A tyrosine on one of the target's β-strands offers a binder both a broad aromatic face and a hydroxyl for hydrogen bonding. It belongs to an ApaG domain-containing protein from Verrucomicrobiota, against which a 67-residue minibinder was varied one replacement at a time. Every structure and binding outcome described here came from computation, and none was measured.

The target sequence: MVSATGGKVRRCCCQCDLRGSFALISAFRLAGFILLSRCVSEKLVELPGLWVSLDRVEYNPNVQVTPDRPYGFVYYITIHNDSPRSVTIKGRKWVVTNETGEKIVVEGDGVVGEFPRLSPGTRFHYNSYHLVSSDSVAEGAYLGQDDEGQRVFTRIPPFKMEVPAE

The starting binder: QATREDKDAVIAEFKKDPEKYLNYENPVPVEYRGKTFRVAVKIWQGKYVIFAMDEDGTYYQLYEKIQ

This is the structural model for those sequences.
């Protein structure tokens, strides 16, 4: 049961967590009815107190690589929630730029297959990797949502991945 | 550009024959509702990490548990 509250203007539920189709983002009007759920995620807001530390980055020659990206770097990150809100991490986006200016964009839902809900004062540790062709810089952001449906984000501190000399 | 349904379809195709996708030099095409994804899979920390590249060159990194 979806209810329209607020009693006035129907508002399209944009960027809602309903299905990810265009119809769900527009969410909706139906035959013989009026209203749609209110979408609180219409803005993406940087949340003070939600922040990221880069705990460690290391070259790892044992990561399975590809011919076009033969160098693997393992990164260790902590997401900290020092805000007064509970936040569920919904996804992340990375942009990895090599020394010639070429960029690889990586997107994904959650972090390492999980959607951690961080209550105030908690943190989430994880590690993963990037594959690169040469010396590169990674930067990115996490996307989250608080318990009221407000979409929030926090930036990942940029970090270098420098291929060891042979 | 990939919808949730697209991502679920890629995961479902992967689960039919996981071994097929473990060759990173030959990503496997997966088609769903007129879209083509080129898919390869790695293992990280006991999970499959599914890399799916859409026709625009964007990588989607999906996770699936082993078993």

That tyrosine is the target's Tyr129, and in the starting model the binder's Trp44 and Phe51 rested against it. The binder's fourth strand ran beside a target strand, with Tyr59 and Gln61 forming backbone hydrogen bonds to target Glu107. Binder Tyr24, Glu25 and Lys42 met the target loop carrying Gln64 and Pro67, while salt bridges reached the target's Asp109 and Glu114. This binder was the first lead, and each design was made from the current lead and compared with it.

Tyr60Thr, in the binder's fourth strand, ranked worse and was dropped. The tyrosine had only grazed target Glu107, yet with threonine the binder could not be placed reliably. So light a contact does not explain the result, though the ring may have helped support the binder's own sheet.

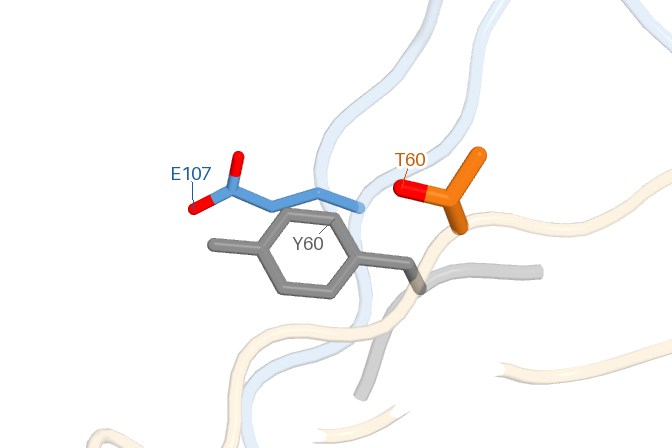
Tyr60Thr laid onto the lead's pose near target Glu107, with the old side chain in gray, the new one in orange and target residues in blue. Only one of the repeated predictions is pictured each time, with dashes for its possible hydrogen bonds; the description keeps to bonds found in a majority of the models.

Thr3Lys, in the loop at the binder's N-terminus, left predicted affinity about the same. Threonine had no lasting contact with the target, whereas lysine formed a salt bridge with target Glu107. Exposed charge pairs compete with water and often yield little, which may have been the case here. The lead kept its threonine.

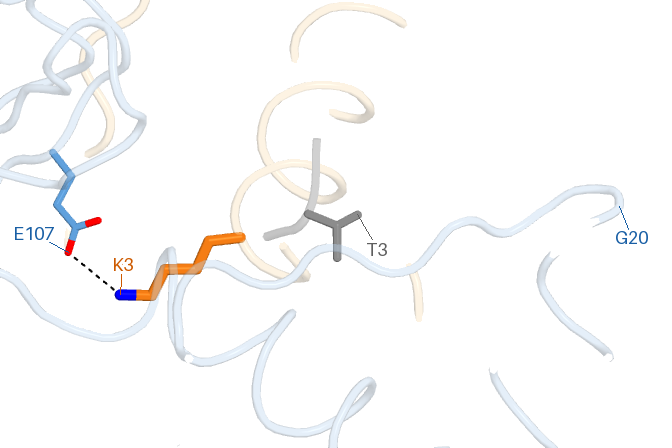
Thr3Lys, shown with target Gly20 and Glu107.

With Gln61Tyr, in the fourth strand, predicted affinity fell. Glutamine had lain against target Val106 while its backbone paired with target Glu107, and the tyrosine design gave no dependable binding geometry. Tyrosine can make the same backbone bonds, so its bulky ring may have been hard to fit where the strands meet. Glutamine stayed.

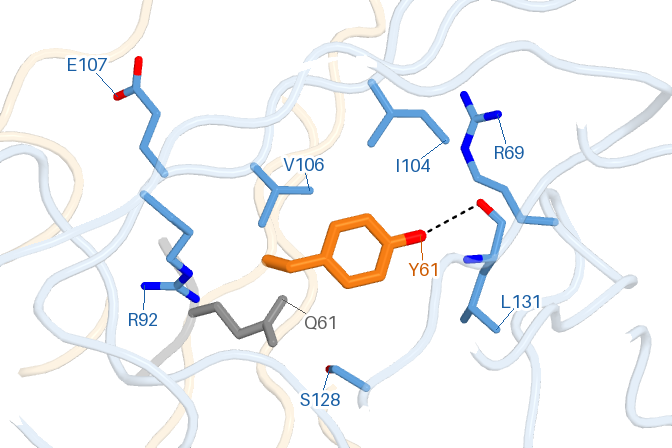
Gln61Tyr among target residues including Arg92, Val106 and Glu107.

Tyr63Leu, farther along that strand, was computed to be unfavorable and was set aside. The ring had covered Val112 and Gly113 in a target loop, and the binder's position became uncertain without it. Glycine leaves the backbone exposed, and a flat ring plausibly lies on such a surface better than a branched leucine does.

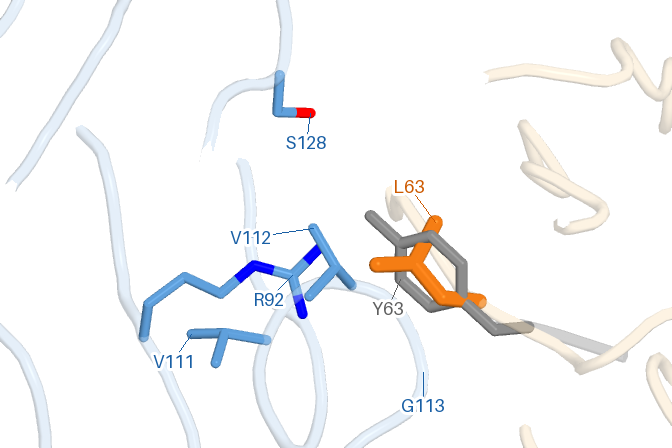
Tyr63Leu beside target Arg92, Val112 and Gly113.

Glu5Asp, in the binder's helix, ranked about level with the current lead and was not adopted. Neither side chain engaged the target steadily. Shortening an acid by one carbon preserved its charge and apparently changed little that mattered to the interface.

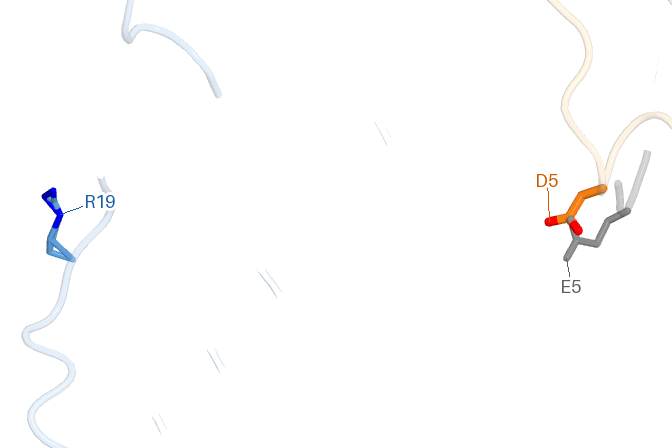
Glu5Asp, with target Arg19 also drawn.

Val49Phe, in the third strand, made no appreciable difference by the score. Valine had just brushed target Tyr129, while phenylalanine settled against both it and target Val112. Binder Tyr59 also reached target Val106, and binder Gln61 and Tyr63 gained hydrogen bonds to target Arg92. The contacts do not explain why this fuller interface earned nothing, and valine was retained.

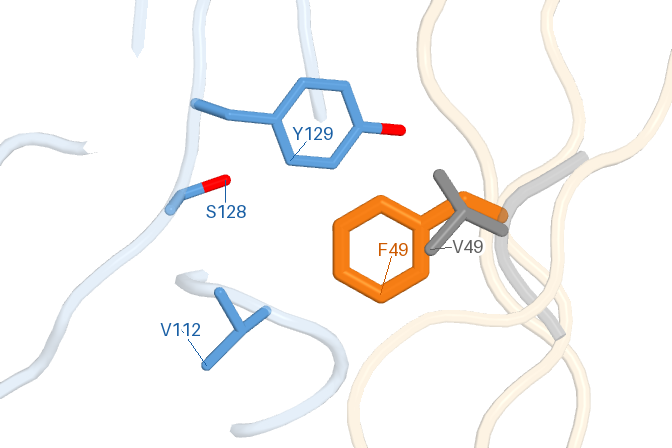
Val49Phe next to target Val112, Ser128 and Tyr129.

Glu25Tyr, in a binder loop, was inferior by the score and went no further. Glutamate had leaned on target Pro67. Aromatic rings often stack well on proline, but this design produced no trustworthy model of the complex, so the cause of the decline remained unclear.

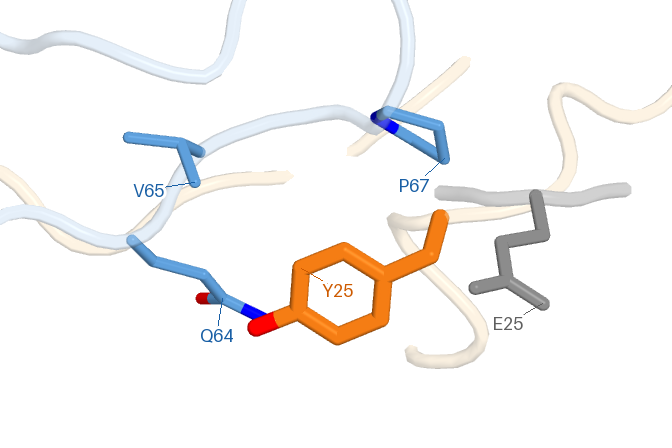
Glu25Tyr laid onto the lead's pose, near target Gln64, Val65 and Pro67.

Trp44Asp, in the second strand, ranked about the same, leaving the lead unchanged. Tryptophan had spanned target Val74, Ser128 and Tyr129, whereas aspartate scarcely reached Tyr129, and binder Gln45 lost its hydrogen bond to target Asn127. New hydrogen bonds, from binder Lys42 to target Tyr129 and from binder Tyr63 to target Arg92, may have offset those losses.

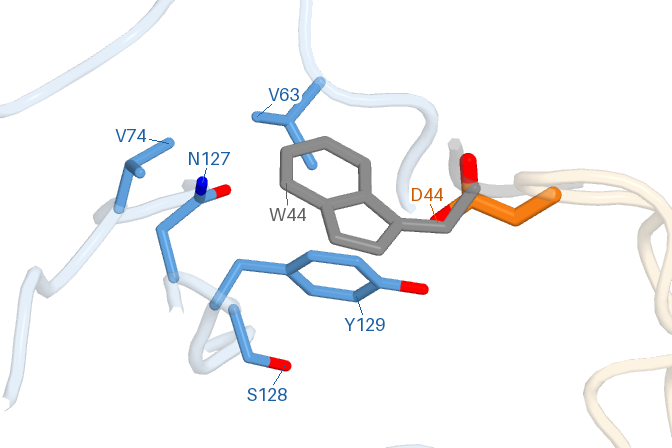
Trp44Asp with target Val63, Val74, Asn127, Ser128 and Tyr129.

Tyr60Arg lowered predicted affinity and was discarded. Arginine might have paired with target Glu107, which the tyrosine only skimmed, but no reliable arrangement of the complex emerged. Like threonine, it removed an aromatic ring that may have steadied the fourth strand.

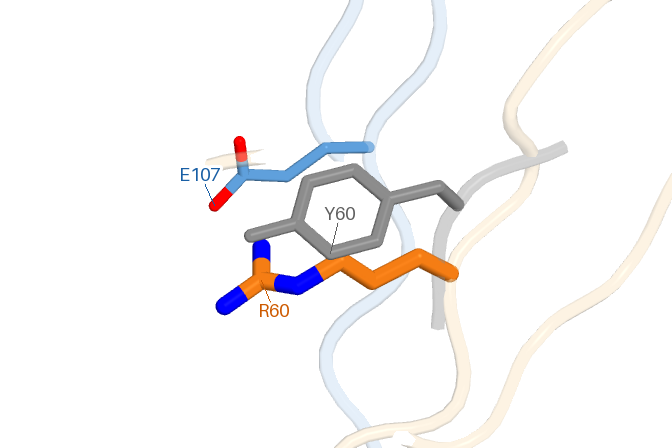
Tyr60Arg laid onto the lead's pose beside target Glu107.

Lys42Met, in the second strand, ranked better and became the current lead. Lysine had donated a hydrogen bond to the backbone of target Gln64. Methionine instead nestled against target Gln64, Val65 and Leu131, and the backbone of binder Ile43 picked up a hydrogen bond to Gln64. A long, uncharged side chain probably suited this partly hydrophobic patch, especially as a polar link to the loop survived.

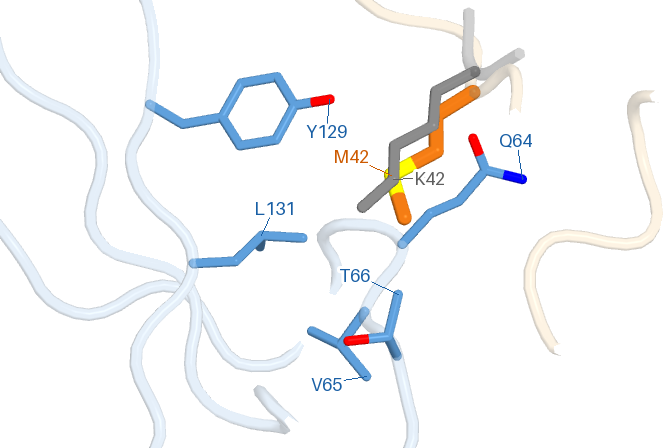
Lys42Met among target Gln64, Val65, Thr66, Tyr129 and Leu131.

Trp44His was computed to be unfavorable, so tryptophan remained. In the current lead it touched target Val63, Val74, Ser128 and Tyr129, of which histidine kept only Tyr129. Binder Met42 also lost target Leu131, and binder Ile43 lost its bond to target Gln64. Since aspartate had been tolerated in the earlier lead, smaller size alone is a poor explanation; the difference may be that histidine brought no compensating contacts.

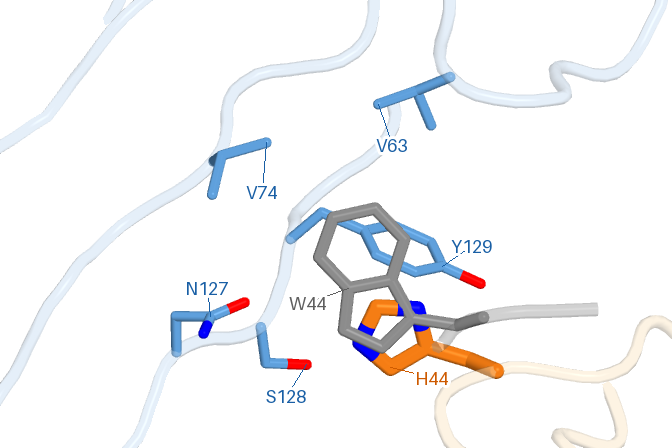
Trp44His, shown with target Val63, Val74, Ser128 and Tyr129.

With Tyr59Leu, in the fourth strand, predicted affinity rose sharply, and this design took over as the current lead. Both residues made backbone hydrogen bonds with target Val105 and Glu107 and touched target Val106. Leucine gave up the contact with target Ile104, while binder Gln61 gained a hydrogen bond to the backbone of target Tyr129. Perhaps the smaller side chain let the paired strands settle more comfortably, although these modest changes hardly account for so large a gain.

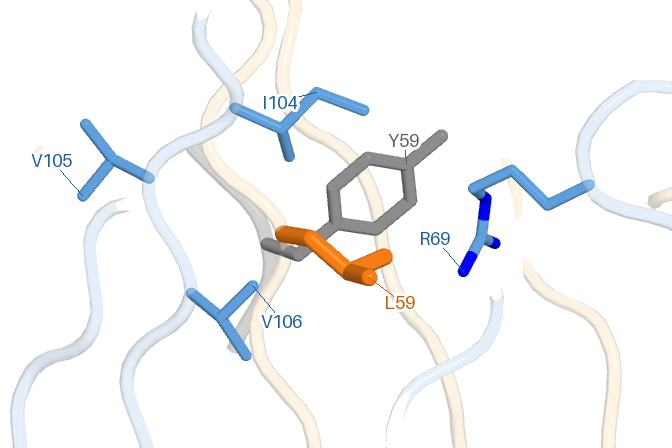
Tyr59Leu alongside target Arg69, Ile104, Val105 and Val106.

Tyr60Arg, now made on top of Lys42Met + Tyr59Leu, ranked far worse and was rejected. In this lead the tyrosine lay against target Glu107, and arginine again left the binder's placement in doubt. A complementary charge seemed to be no substitute for the ring in either setting.

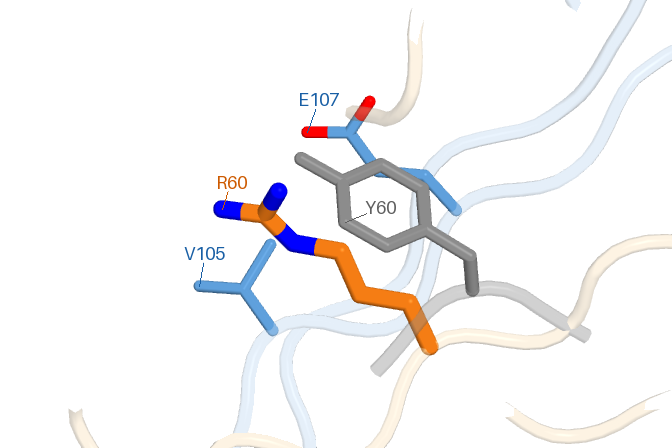
Tyr60Arg laid onto the current lead's pose, with target Val105 and Glu107.

Met42Val was far inferior by the score, and methionine was kept. Valine held on to target Gln64 but no longer reached target Val65 or Leu131. Binder Gln61 lost its bond to the backbone of target Tyr129, though binder Glu25 regained target Pro67. Hydrophobicity alone was apparently insufficient, and the position seemed to reward methionine's reach and flexibility over a short, branched side chain.

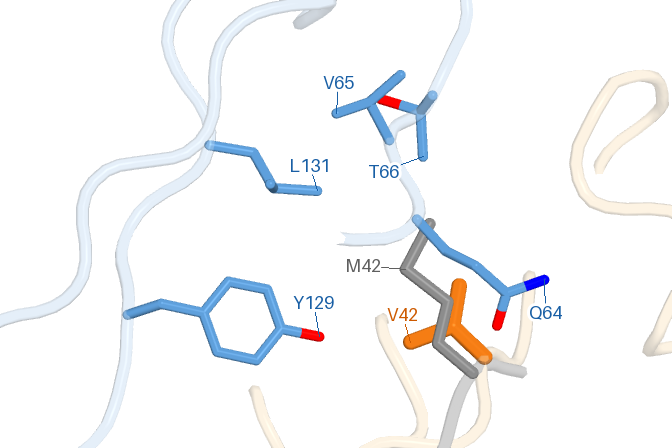
Met42Val near target Gln64, Val65, Tyr129 and Leu131.

Arg38Lys, in the second strand, was computed to be roughly neutral and was not carried forward. Neither residue made a persistent target contact, and the positive charge was conserved. Binder Phe51 slipped away from target Leu131 at no evident cost.

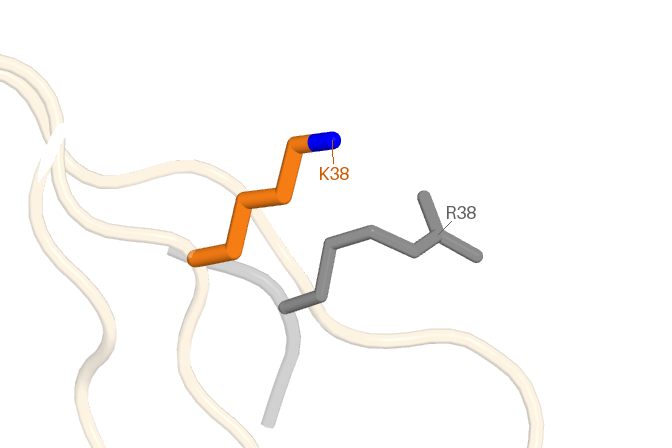
Arg38Lys, with no target residue close enough to be drawn.

When Tyr63Leu was made in the current lead, predicted affinity fell steeply. Tyrosine had covered target Val112 and Gly113 and hydrogen-bonded to target Ser128, whereas leucine found no steady partner. The binder shifted, and its Lys47, Phe51 and Gln61 lost their respective links to target Glu114, Leu131 and Arg92. The tyrosine, which was retained, probably anchored this end of the interface.

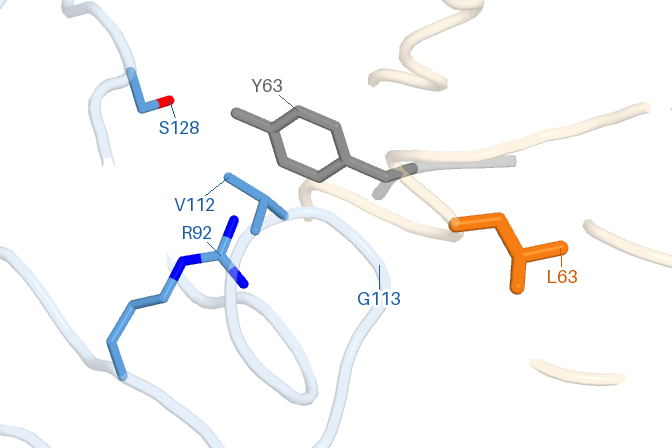
Tyr63Leu with target Arg92, Val112, Gly113 and Ser128.

Ile43Glu, in the second strand, left the ranking essentially unchanged, and isoleucine stayed. Both residues hydrogen-bonded to target Gln64 through their own backbone. That bond needs no particular side chain, which is probably why trading a hydrophobic group for an acid mattered so little.

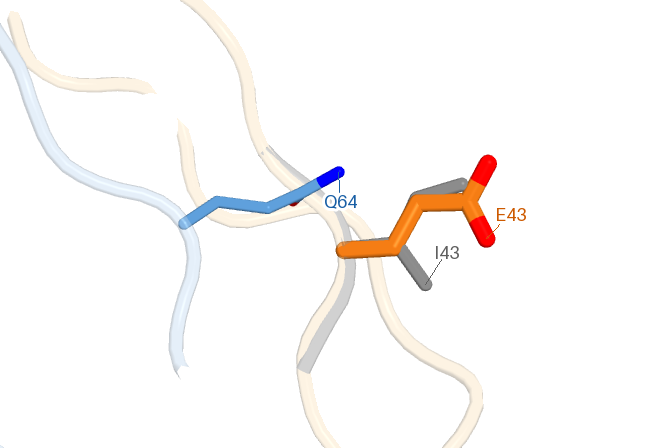
Ile43Glu beside target Gln64.

Phe51Asp, in the third strand, was superior by the score and became the current lead. Phenylalanine had pressed against target Tyr129 and Leu131, while aspartate formed a hydrogen bond with Tyr129. Binder Tyr24 now reached target Thr66 and Leu131, and binder Met42 traded target Val65 and Leu131 for Tyr129. The salt bridge from binder Lys7 to target Asp109 disappeared. The gain may reflect a polar partner for the target's tyrosine, with other binder residues taking over the ring's packing.

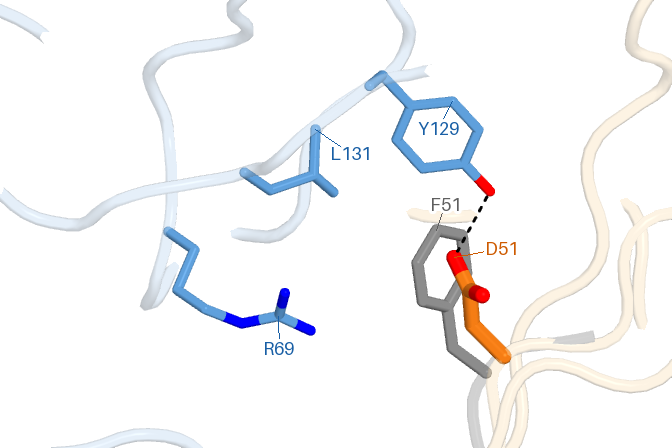
Phe51Asp among target Arg69, Tyr129 and Leu131.

After Trp44Glu, predicted affinity held about steady, so the lead stood. Tryptophan had contacted target Val63, Val74, Ser128 and Tyr129 and hydrogen-bonded to target Asn127, yet glutamate had no stable contact at all. Binder Val49 and Gln61 gained contacts with target Tyr129, while binder Tyr63 stopped resting on target Arg92. As with aspartate at this position, adjustments elsewhere may have made up for the missing ring.

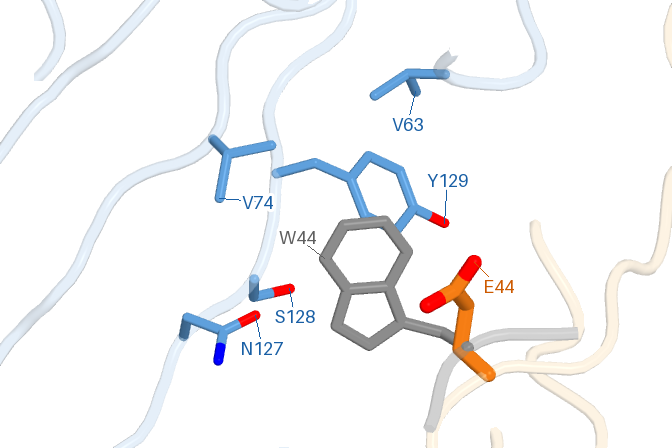
Trp44Glu, shown with target Val63, Val74, Asn127, Ser128 and Tyr129.

The best design overall was Lys42Met + Phe51Asp + Tyr59Leu. It ranked far better than the starting binder, and its interface was predicted with confidence.

Its sequence: QATREDKDAVIAEFKKDPEKYLNYENPVPVEYRGKTFRVAVMIWQGKYVIDAMDEDGTLYQLYEKIQ

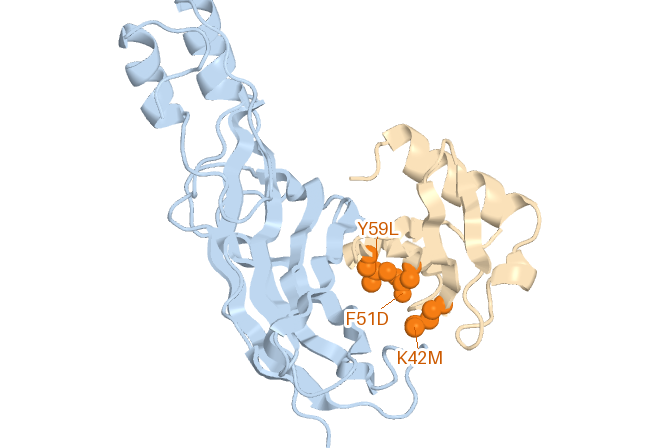
The whole final complex, with the target in pale blue, the binder in pale orange and the side chains that differ from the start as orange spheres.

Against this target, the predictions favor a binder strand whose backbone pairs with target Val105 and Glu107, here through binder positions 57, 59 and 61. Along that strand they strongly prefer leucine to tyrosine at 59, and they prefer glutamine to tyrosine at 61, both beside target Val106. They favor tyrosine at 60, against target Glu107, and at 63, where it covered target Val112 and Gly113 and hydrogen-bonded to target Arg92.

Around target Tyr129, they favor a long, flexible, uncharged methionine at binder position 42 and a small hydrogen-bond acceptor, aspartate, at 51. Binder Tyr24 covered the nearby target loop, and binder Arg4 and Lys47 paired with target Asp109 and Glu114, though none of these was varied. Binder Trp44 made broad contact, but acidic residues ranked about as well there, so an extensive contact need not be an essential one.

The choices to avoid in the binder, by these predictions, are threonine or arginine at 60, leucine at 63, tyrosine at 25 or 61, valine at 42 and histidine at 44.